User: The target is a CbrC family protein from Eubacteriales: MIEKDDWRLRDDVEYLKNKEINPTDGEEITQYAKHLKKCIFCWEEVQDTPHQWWFIPEDLSCCICEECYNDFKELFNWKELDGYDIEWSQGDVKG

The starting binder is a nanobody, numbered sequentially along its chain: DVQLQASGGGSVQAGGSLRLSCVASQNDSPFLAVGWYRQVPGSQRERVALIFLTRIEYAGSVEGRFTISRDNAKNSIYLQMNNLKPEDSAVYYCRAALLTIYWGQGTQVTVSS

This is the structural model for those sequences.
């Protein structure tokens, strides 16, 4: 359970609400997205560790460590990038 | 500021092919996410194809018929569209992202039955 006054919850992360978030290997980040150095929530540094997942929005504006992703995914209503019709599969009929 | 110029649209008969191109006006750093979206009047813009880092994803309605590719040396993004159907008719927009999302101005694709 995460309190609304968690020290990681600042104004500069509010833009992340309702975004699609892509699970990404730390090795992929260090090789291909080198501008992403630290978790935007807790400032944990990105590591090239095969047992760590990182999470990146579509604009590659930041990265999120696995701990902060799990802590905040419900509060931010994050959706994994698995296609753009996820909302349809949850009961919306499109055709 | 980066400008994306989309081209390659036109009119074709159903079953035909088109190849869309999108060229960035600047080539400072390669975009890490690139994609193609389409929009029919009165509808929201929908994602058709995406390259995100090393992964490629397609909308189910175009999978197997469309192929996204890129040439970083030419700052270019492509969409090969095969076996076109009338429902593929739309304005197609390229999109590129690195910290900021940039959109092309669109290119019209019209598929006649």
């Amino acid at each position: 359970m995460i309190e609304k006054d968690d020290w990681r919850l600042r104004d500069d992360v509010e833009y992340l609400k309702n975004k699609e978030i892509n699970p990404t290997d730390g090795e992929e980040i260090t090789q291909y997205a080198k501008h992403l150095k630290k978790c935007i929530f807790c400032w944990e540094e990105v590591q090239d560790t095969p047992h760590q997942w990182w999470f990146i929005p579509e604009d590659l504006s930041c990265c999120i460590c696995e701990e902060c992703y799990n802590d905040f995914k419900e509060l931010f209503n994050w959706k994994e990038l698995d296609g753009y019709d996820i909302e349809w599969s949850q009961g919306d009929v499109k055709g | 500021d980066v400008q994306l110029q989309a081209s390659g649209g036109g009119s074709v008969q159903a079953g035909g092919s088109l190849r869309l191109s999108c060229v960035a006006s600047q080539n400072d750093s390669p975009f890490l996410a690139v994609g193609w979206y389409r929009q029919v009047p009165g509808s929201q813009r929908e994602r058709v194809a995406l390259i995100f880092l090393t992964r490629i994803e397609y909308a189910g309605s175009v999978e197997g018929r469309f192929t996204i590719s890129r040439d970083n040396a030419k700052n270019s993004i492509y969409l090969q569209m095969n076996n076109l159907k009338p429902e593929d008719s739309a304005v197609y927009y390229c999109r590129a992202a690195l910290l900021t999302i940039y959109w092309g101005q669109g290119t019209q694709v019209t598929v006649s039955s």

What is the site like?

Model: It mixes acidic residues, including Glu28, Glu58 and Asp59, with nonpolar surface from Tyr32, Ile56, Leu60 and Leu81. All structures and outcomes here are computed, not measured. Each candidate is compared with the parent, the best design so far.

User: In CDR3, binder Leu98 grazes target His35 and Asp59, and Leu99 makes a backbone hydrogen bond with Asp59. Would binding be better or worse after Leu98 to Ile and Leu99 to Phe?

Model: Worse, the prediction says. No reliable pose emerges, and neither edit can be singled out.

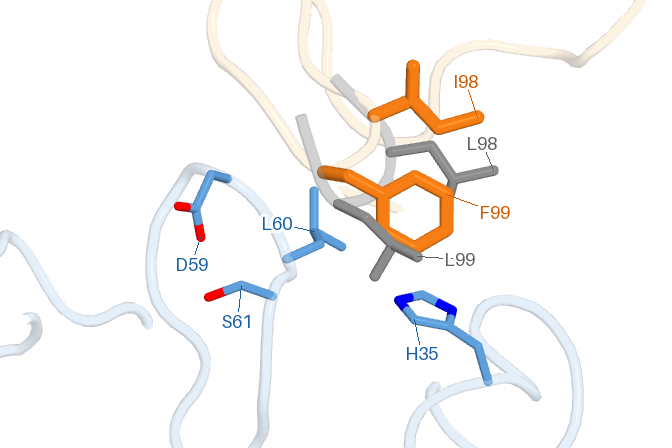
Leu98 to Ile and Leu99 to Phe near target His35 and Asp59, with old side chains gray, new ones orange and target residues blue. Each close-up shows one of several predicted models, with close polar atoms joined by dashes; the text goes by what most predictions agree on, which may be fewer bonds.

User: Binder Phe52, in CDR2, rests against target Asn22, Ile56 and Leu60, while Thr100 brushes Asp59. Do Phe52 to Asp and Thr100 to Ile make a weaker binder?

Model: Yes, far weaker in the model, with no dependable pose. Placing a charge against nonpolar residues is a plausible cause, though the second edit may contribute.

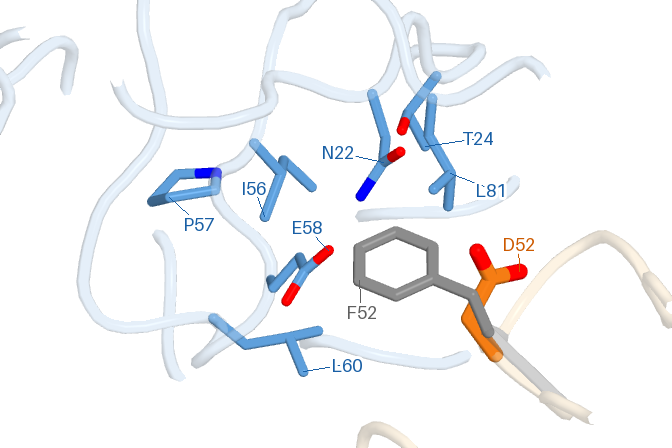
Phe52 to Asp, overlaid on the parent's pose, near target Asn22, Ile56 and Leu60.

User: Binder Glu57, in CDR2, only skims target Leu81. Does Glu57 to Leu compromise binding?

Model: No, it is predicted to match the parent, which stays. The leucine lies against target Leu81 and Asp85, but that extra contact apparently adds little.

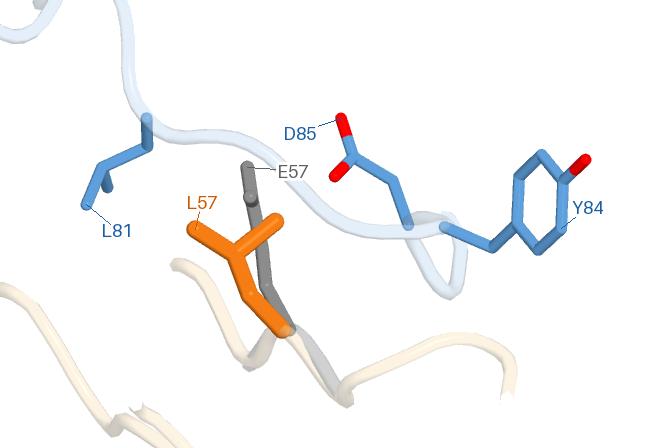
Leu57 and the superimposed original Glu57 beside target Leu81, Tyr84 and Asp85.

User: Binder Leu53, in CDR2, contacts target Glu28, Ala33 and Leu60. With Leu53 to Ile, is binding stronger or weaker?

Model: Stronger, as modelled, so this becomes the parent. Isoleucine keeps target Glu28 and Leu60 and trades Ala33 for Tyr32. Branching nearer the backbone may fit this surface better at the same size.

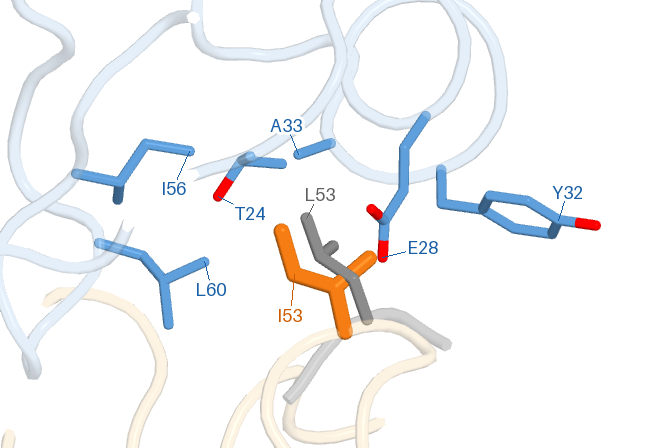
Leu53 to Ile among target Glu28, Tyr32, Ala33 and Leu60.

User: In this parent, binder Leu50 and Glu57 both lean on target Leu81. Would it bind better or worse after Leu50 to Gln and Glu57 to Arg?

Model: Better, by prediction, and both edits carry forward. The pose shifts: Gln50 lightly touches target Asn22 and Leu81, Arg57 meets Leu81 and Gly83, and binder Arg55 gains salt bridges to Asp25 and Glu28. A more positive CDR2 probably suits the acidic site, but the credit cannot be divided between the edits.

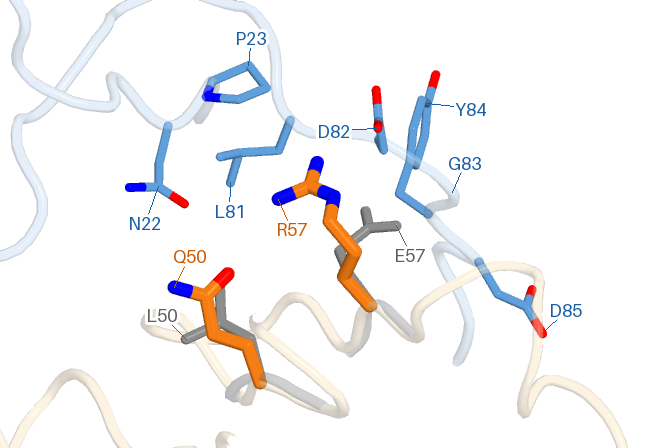
Leu50 to Gln and Glu57 to Arg near target Asn22, Leu81 and Gly83, with the earlier binder overlaid on the new pose.

User: Binder Leu32, in CDR1, nestles against target Tyr32, Ala33 and Leu60. Does Leu32 to Val weaken binding?

Model: Yes, the expected loss is large, and no trustworthy pose remains. Valine is still nonpolar but may be too short to fill this patch.

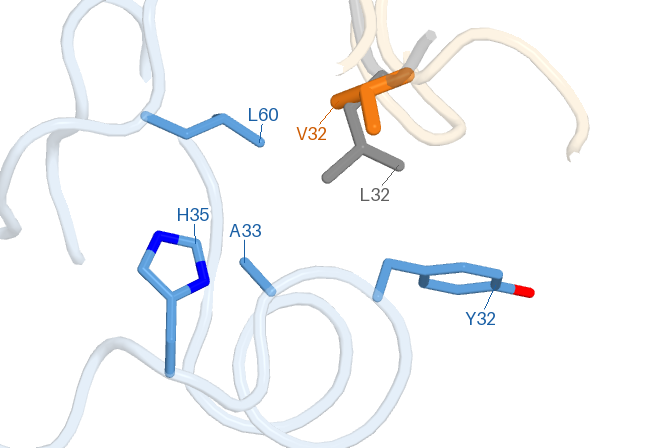
Leu32 to Val beside target Tyr32, Ala33 and Leu60.

User: Binder Thr54, in CDR2, hydrogen bonds to target Glu28 and touches Tyr32. Does Thr54 to Trp compromise binding?

Model: Yes, severely, according to the prediction. Yet tryptophan keeps a hydrogen bond to Glu28 and contacts target Glu28, Tyr32 and Trp88, while binder Tyr58 gains a backbone hydrogen bond with Tyr84. These contacts do not explain the loss.

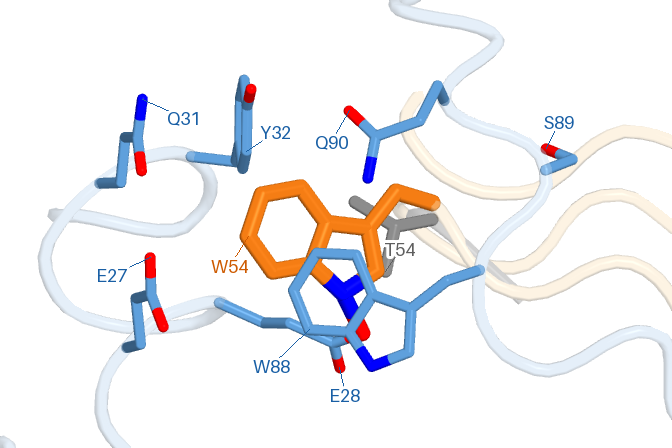
Thr54 to Trp near target Glu28, Tyr32 and Trp88.

User: Take Thr54 again, with the same contacts, and binder Ile101, which lies against target Asp59 from CDR3. With Thr54 to Tyr and Ile101 to Asn, stronger or weaker?

Model: Much weaker, as computed, and the model cannot settle on a pose. Given the tryptophan result, position 54 may disfavor large rings, though Asn101 could also matter.

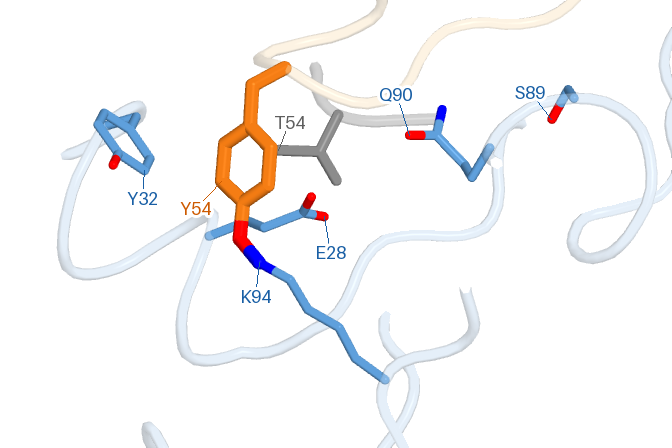
Thr54 to Tyr near target Glu28, Tyr32 and Ser89.

User: Binder Ile53 contacts target Glu28, Tyr32 and Leu60, and Arg95 in CDR3 forms a salt bridge with Glu58. Better or worse after Ile53 to Tyr and Arg95 to Glu?

Model: Far worse in the prediction, without a credible pose. Glu95 would face a like charge and tyrosine may crowd its neighbors, so either could be responsible.

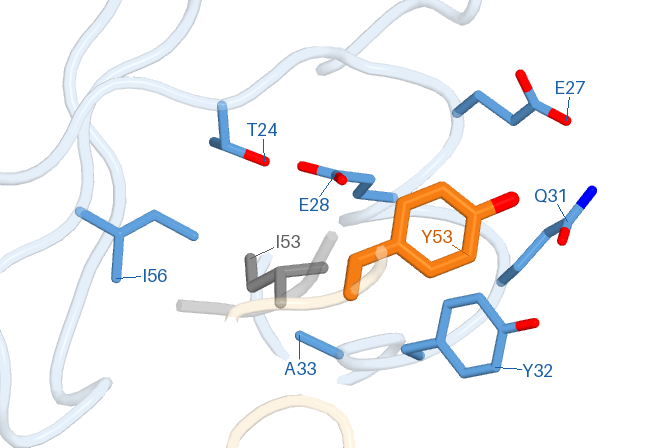
Ile53 to Tyr among target Glu28, Tyr32 and Ile56.

User: Binder Phe52 now touches target Asn22, Ile56, Glu58 and Leu60, and Leu99 keeps its backbone bond with Asp59. Do Phe52 to Leu and Leu99 to Gly give a weaker binder?

Model: Yes, predicted binding falls sharply, and the pose is uncertain. Leucine covers less surface than the ring, and glycine may loosen CDR3, but the effects cannot be separated.

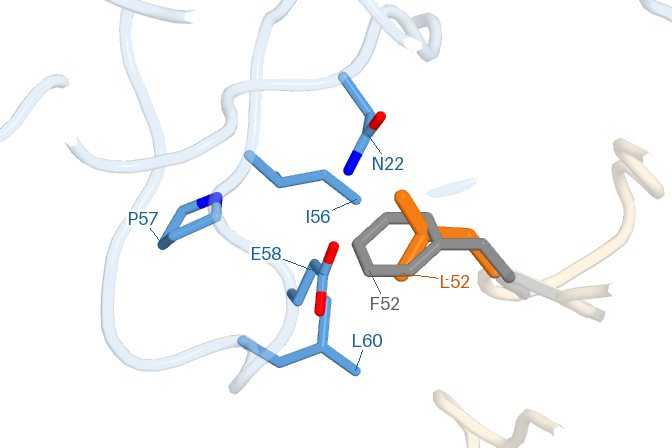
Phe52 to Leu near target Asn22, Ile56, Glu58 and Leu60.

User: Back at binder Leu32, against target Tyr32, Ala33 and Leu60, does Leu32 to Tyr compromise binding?

Model: Yes, badly in the model, which finds no convincing pose. With valine also disfavored, the patch seems to select for leucine's size and shape.

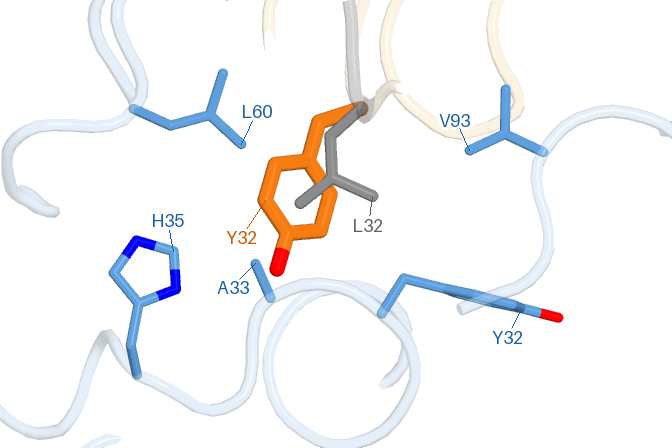
Leu32 to Tyr beside target Tyr32, Ala33 and Leu60.

User: Binder Ala33, in CDR1, hardly reaches target Glu58 and Leu60. Is the Ala33 to Asn candidate stronger or weaker?

Model: Stronger, by prediction, making it the new parent. Asparagine hydrogen bonds to the backbone of target Glu58. Binder Gln50 also gains a hydrogen bond to Asn22, while Phe52 loses touch with Glu58. The amide probably helps by reaching a polar partner that alanine's methyl cannot bond with.

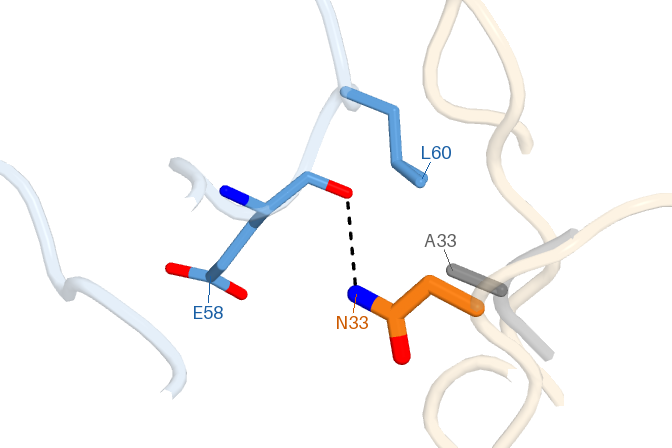
Ala33 to Asn beside target Glu58 and Leu60.

User: That leaves binder Phe52 on target Asn22, Ile56 and Leu60. Would binding be better or worse after Phe52 to Ile?

Model: Worse, as modelled. Isoleucine retains only Asn22. Binder Ile53 picks up target Ile56 and Arg57 bonds to Asn22, but the hydrogen bonds from Gln50 to Asn22 and Arg57 to the Asp82 backbone go, as does Arg55's contact with Thr24. A broad ring seems needed to span this surface.

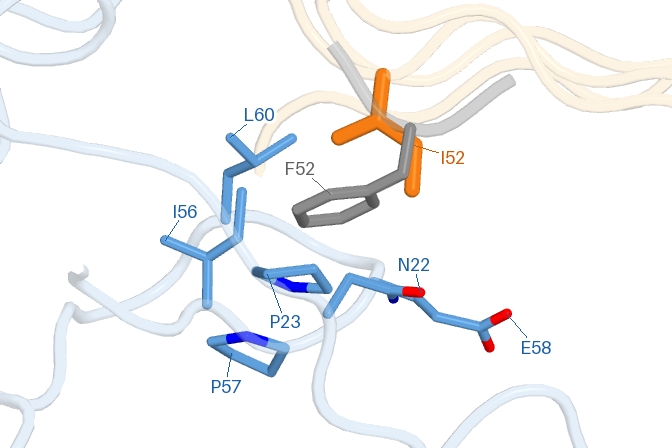
Phe52 to Ile near target Asn22, Ile56 and Leu60.

User: Binder Ile101 sits against target Asp59. Does Ile101 to His weaken binding?

Model: Yes, it is predicted to be weaker. Histidine makes no lasting target contact, and binder Gln50 loses its bond to Asn22. Gains elsewhere, including a salt bridge from binder Arg47 to target Asp82, apparently do not compensate.

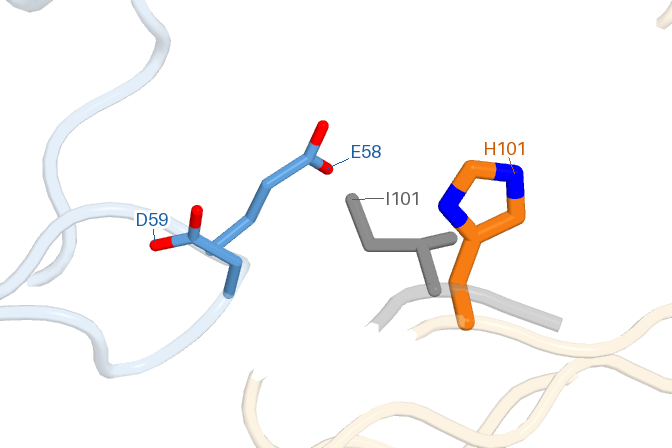
Ile101 to His near target Glu58 and Asp59.

User: Binder Leu32 still contacts target Tyr32, Ala33 and Leu60. Does Leu32 to Glu compromise binding?

Model: Yes, the computed loss is large. Glutamate holds only Leu60, although binder Tyr58 gains contact with target Ile86. A carboxylate is probably a poor substitute for leucine on this nonpolar patch.

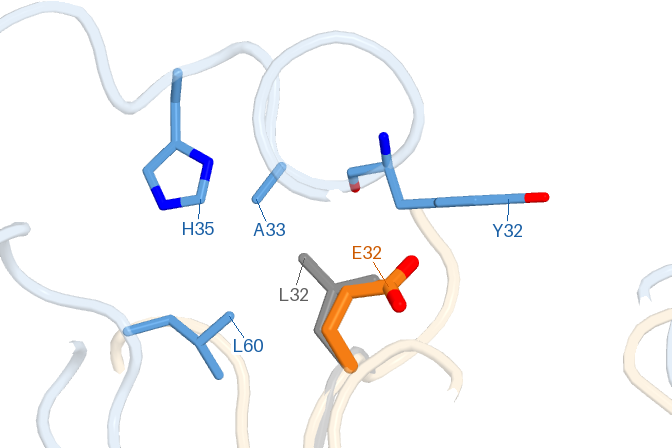
Leu32 to Glu beside target Tyr32, Ala33 and Leu60.

User: Binder Phe52 covers target Asn22, Ile56 and Leu60, and Ile53 covers Glu28, Tyr32 and Leu60. With Phe52 to Leu and Ile53 to Phe, stronger or weaker?

Model: Far weaker, the model suggests. Leu52 keeps only Asn22, while Phe53 adds target Thr24, Ala33 and Ile56. Binder Gln50 and Arg57 lose their hydrogen bonds to Asn22 and Asp82. Moving the ring one position along seems not to replace its role, though neither edit is isolated.

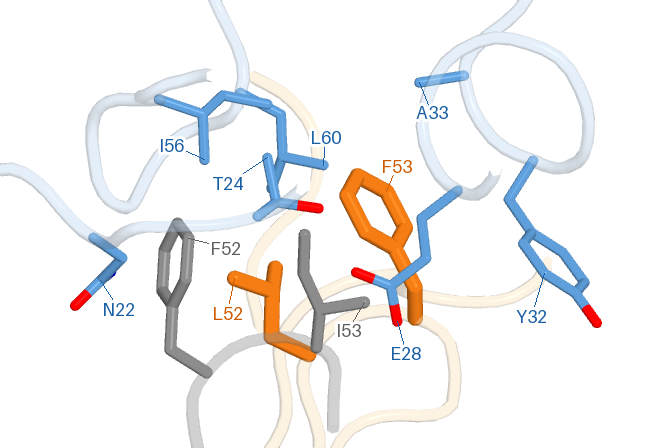
Phe52 to Leu and Ile53 to Phe among target Asn22, Tyr32, Ile56 and Leu60.

User: From those same Phe52 contacts, would binding be better or worse after Phe52 to Trp?

Model: Neither; it is predicted to be similar, so the parent stays. Tryptophan keeps target Asn22, Ile56 and Leu60, adds Glu58 and hydrogen bonds to Thr24. Binder Gln50 loses its bond to Asn22 and Arg55 its contact with Thr24, so gains and losses may cancel.

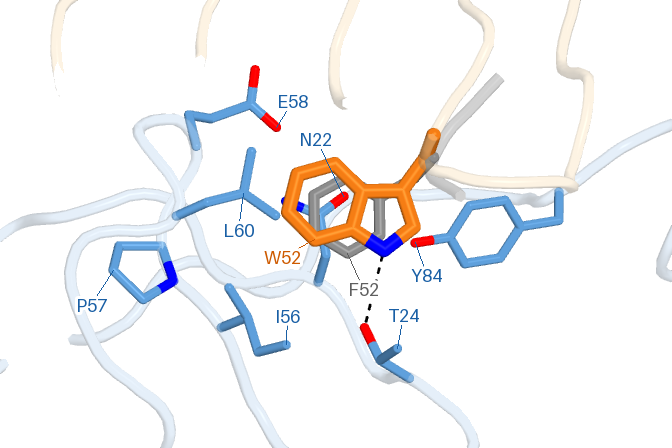
Phe52 to Trp near target Asn22, Thr24, Ile56 and Leu60.

User: Which design is best overall?

Model: The one carrying Ala33 to Asn, Leu50 to Gln, Leu53 to Ile and Glu57 to Arg. Its predicted binding is far better than the start's, with a confidently modelled interface.

Its sequence is: DVQLQASGGGSVQAGGSLRLSCVASQNDSPFLNVGWYRQVPGSQRERVAQIFITRIRYAGSVEGRFTISRDNAKNSIYLQMNNLKPEDSAVYYCRAALLTIYWGQGTQVTVSS

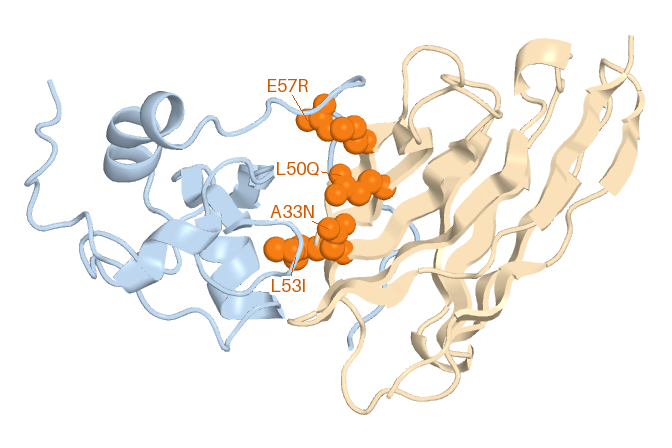
The final complex, with the target pale blue, the binder pale orange and the changed side chains as orange spheres.

User: What does this target want from a binder?

Model: The predictions favor a closely fitted nonpolar core around target Tyr32, Ile56 and Leu60: binder leucine at 32, an aromatic ring at 52 and isoleucine at 53.

Around it, they favor polar partners. Binder Asn33 bonds to the target's Glu58 backbone, Gln50 to Asn22 and Thr54 to Glu28. Arginines meet the target's acids: binder Arg47 pairs with Glu20, Arg55 with Asp25 and Glu28, Arg57 with Asp85, and Arg95 with Glu58, though no candidate isolates these salt bridges. Binder Leu99 and Ile101 hold CDR3 against target Asp59.

The predictions argue against shrinking, enlarging or charging binder position 32, removing the ring at 52, placing a large ring at 54, or putting histidine at 101. Extra contacts alone do not reliably improve predicted binding.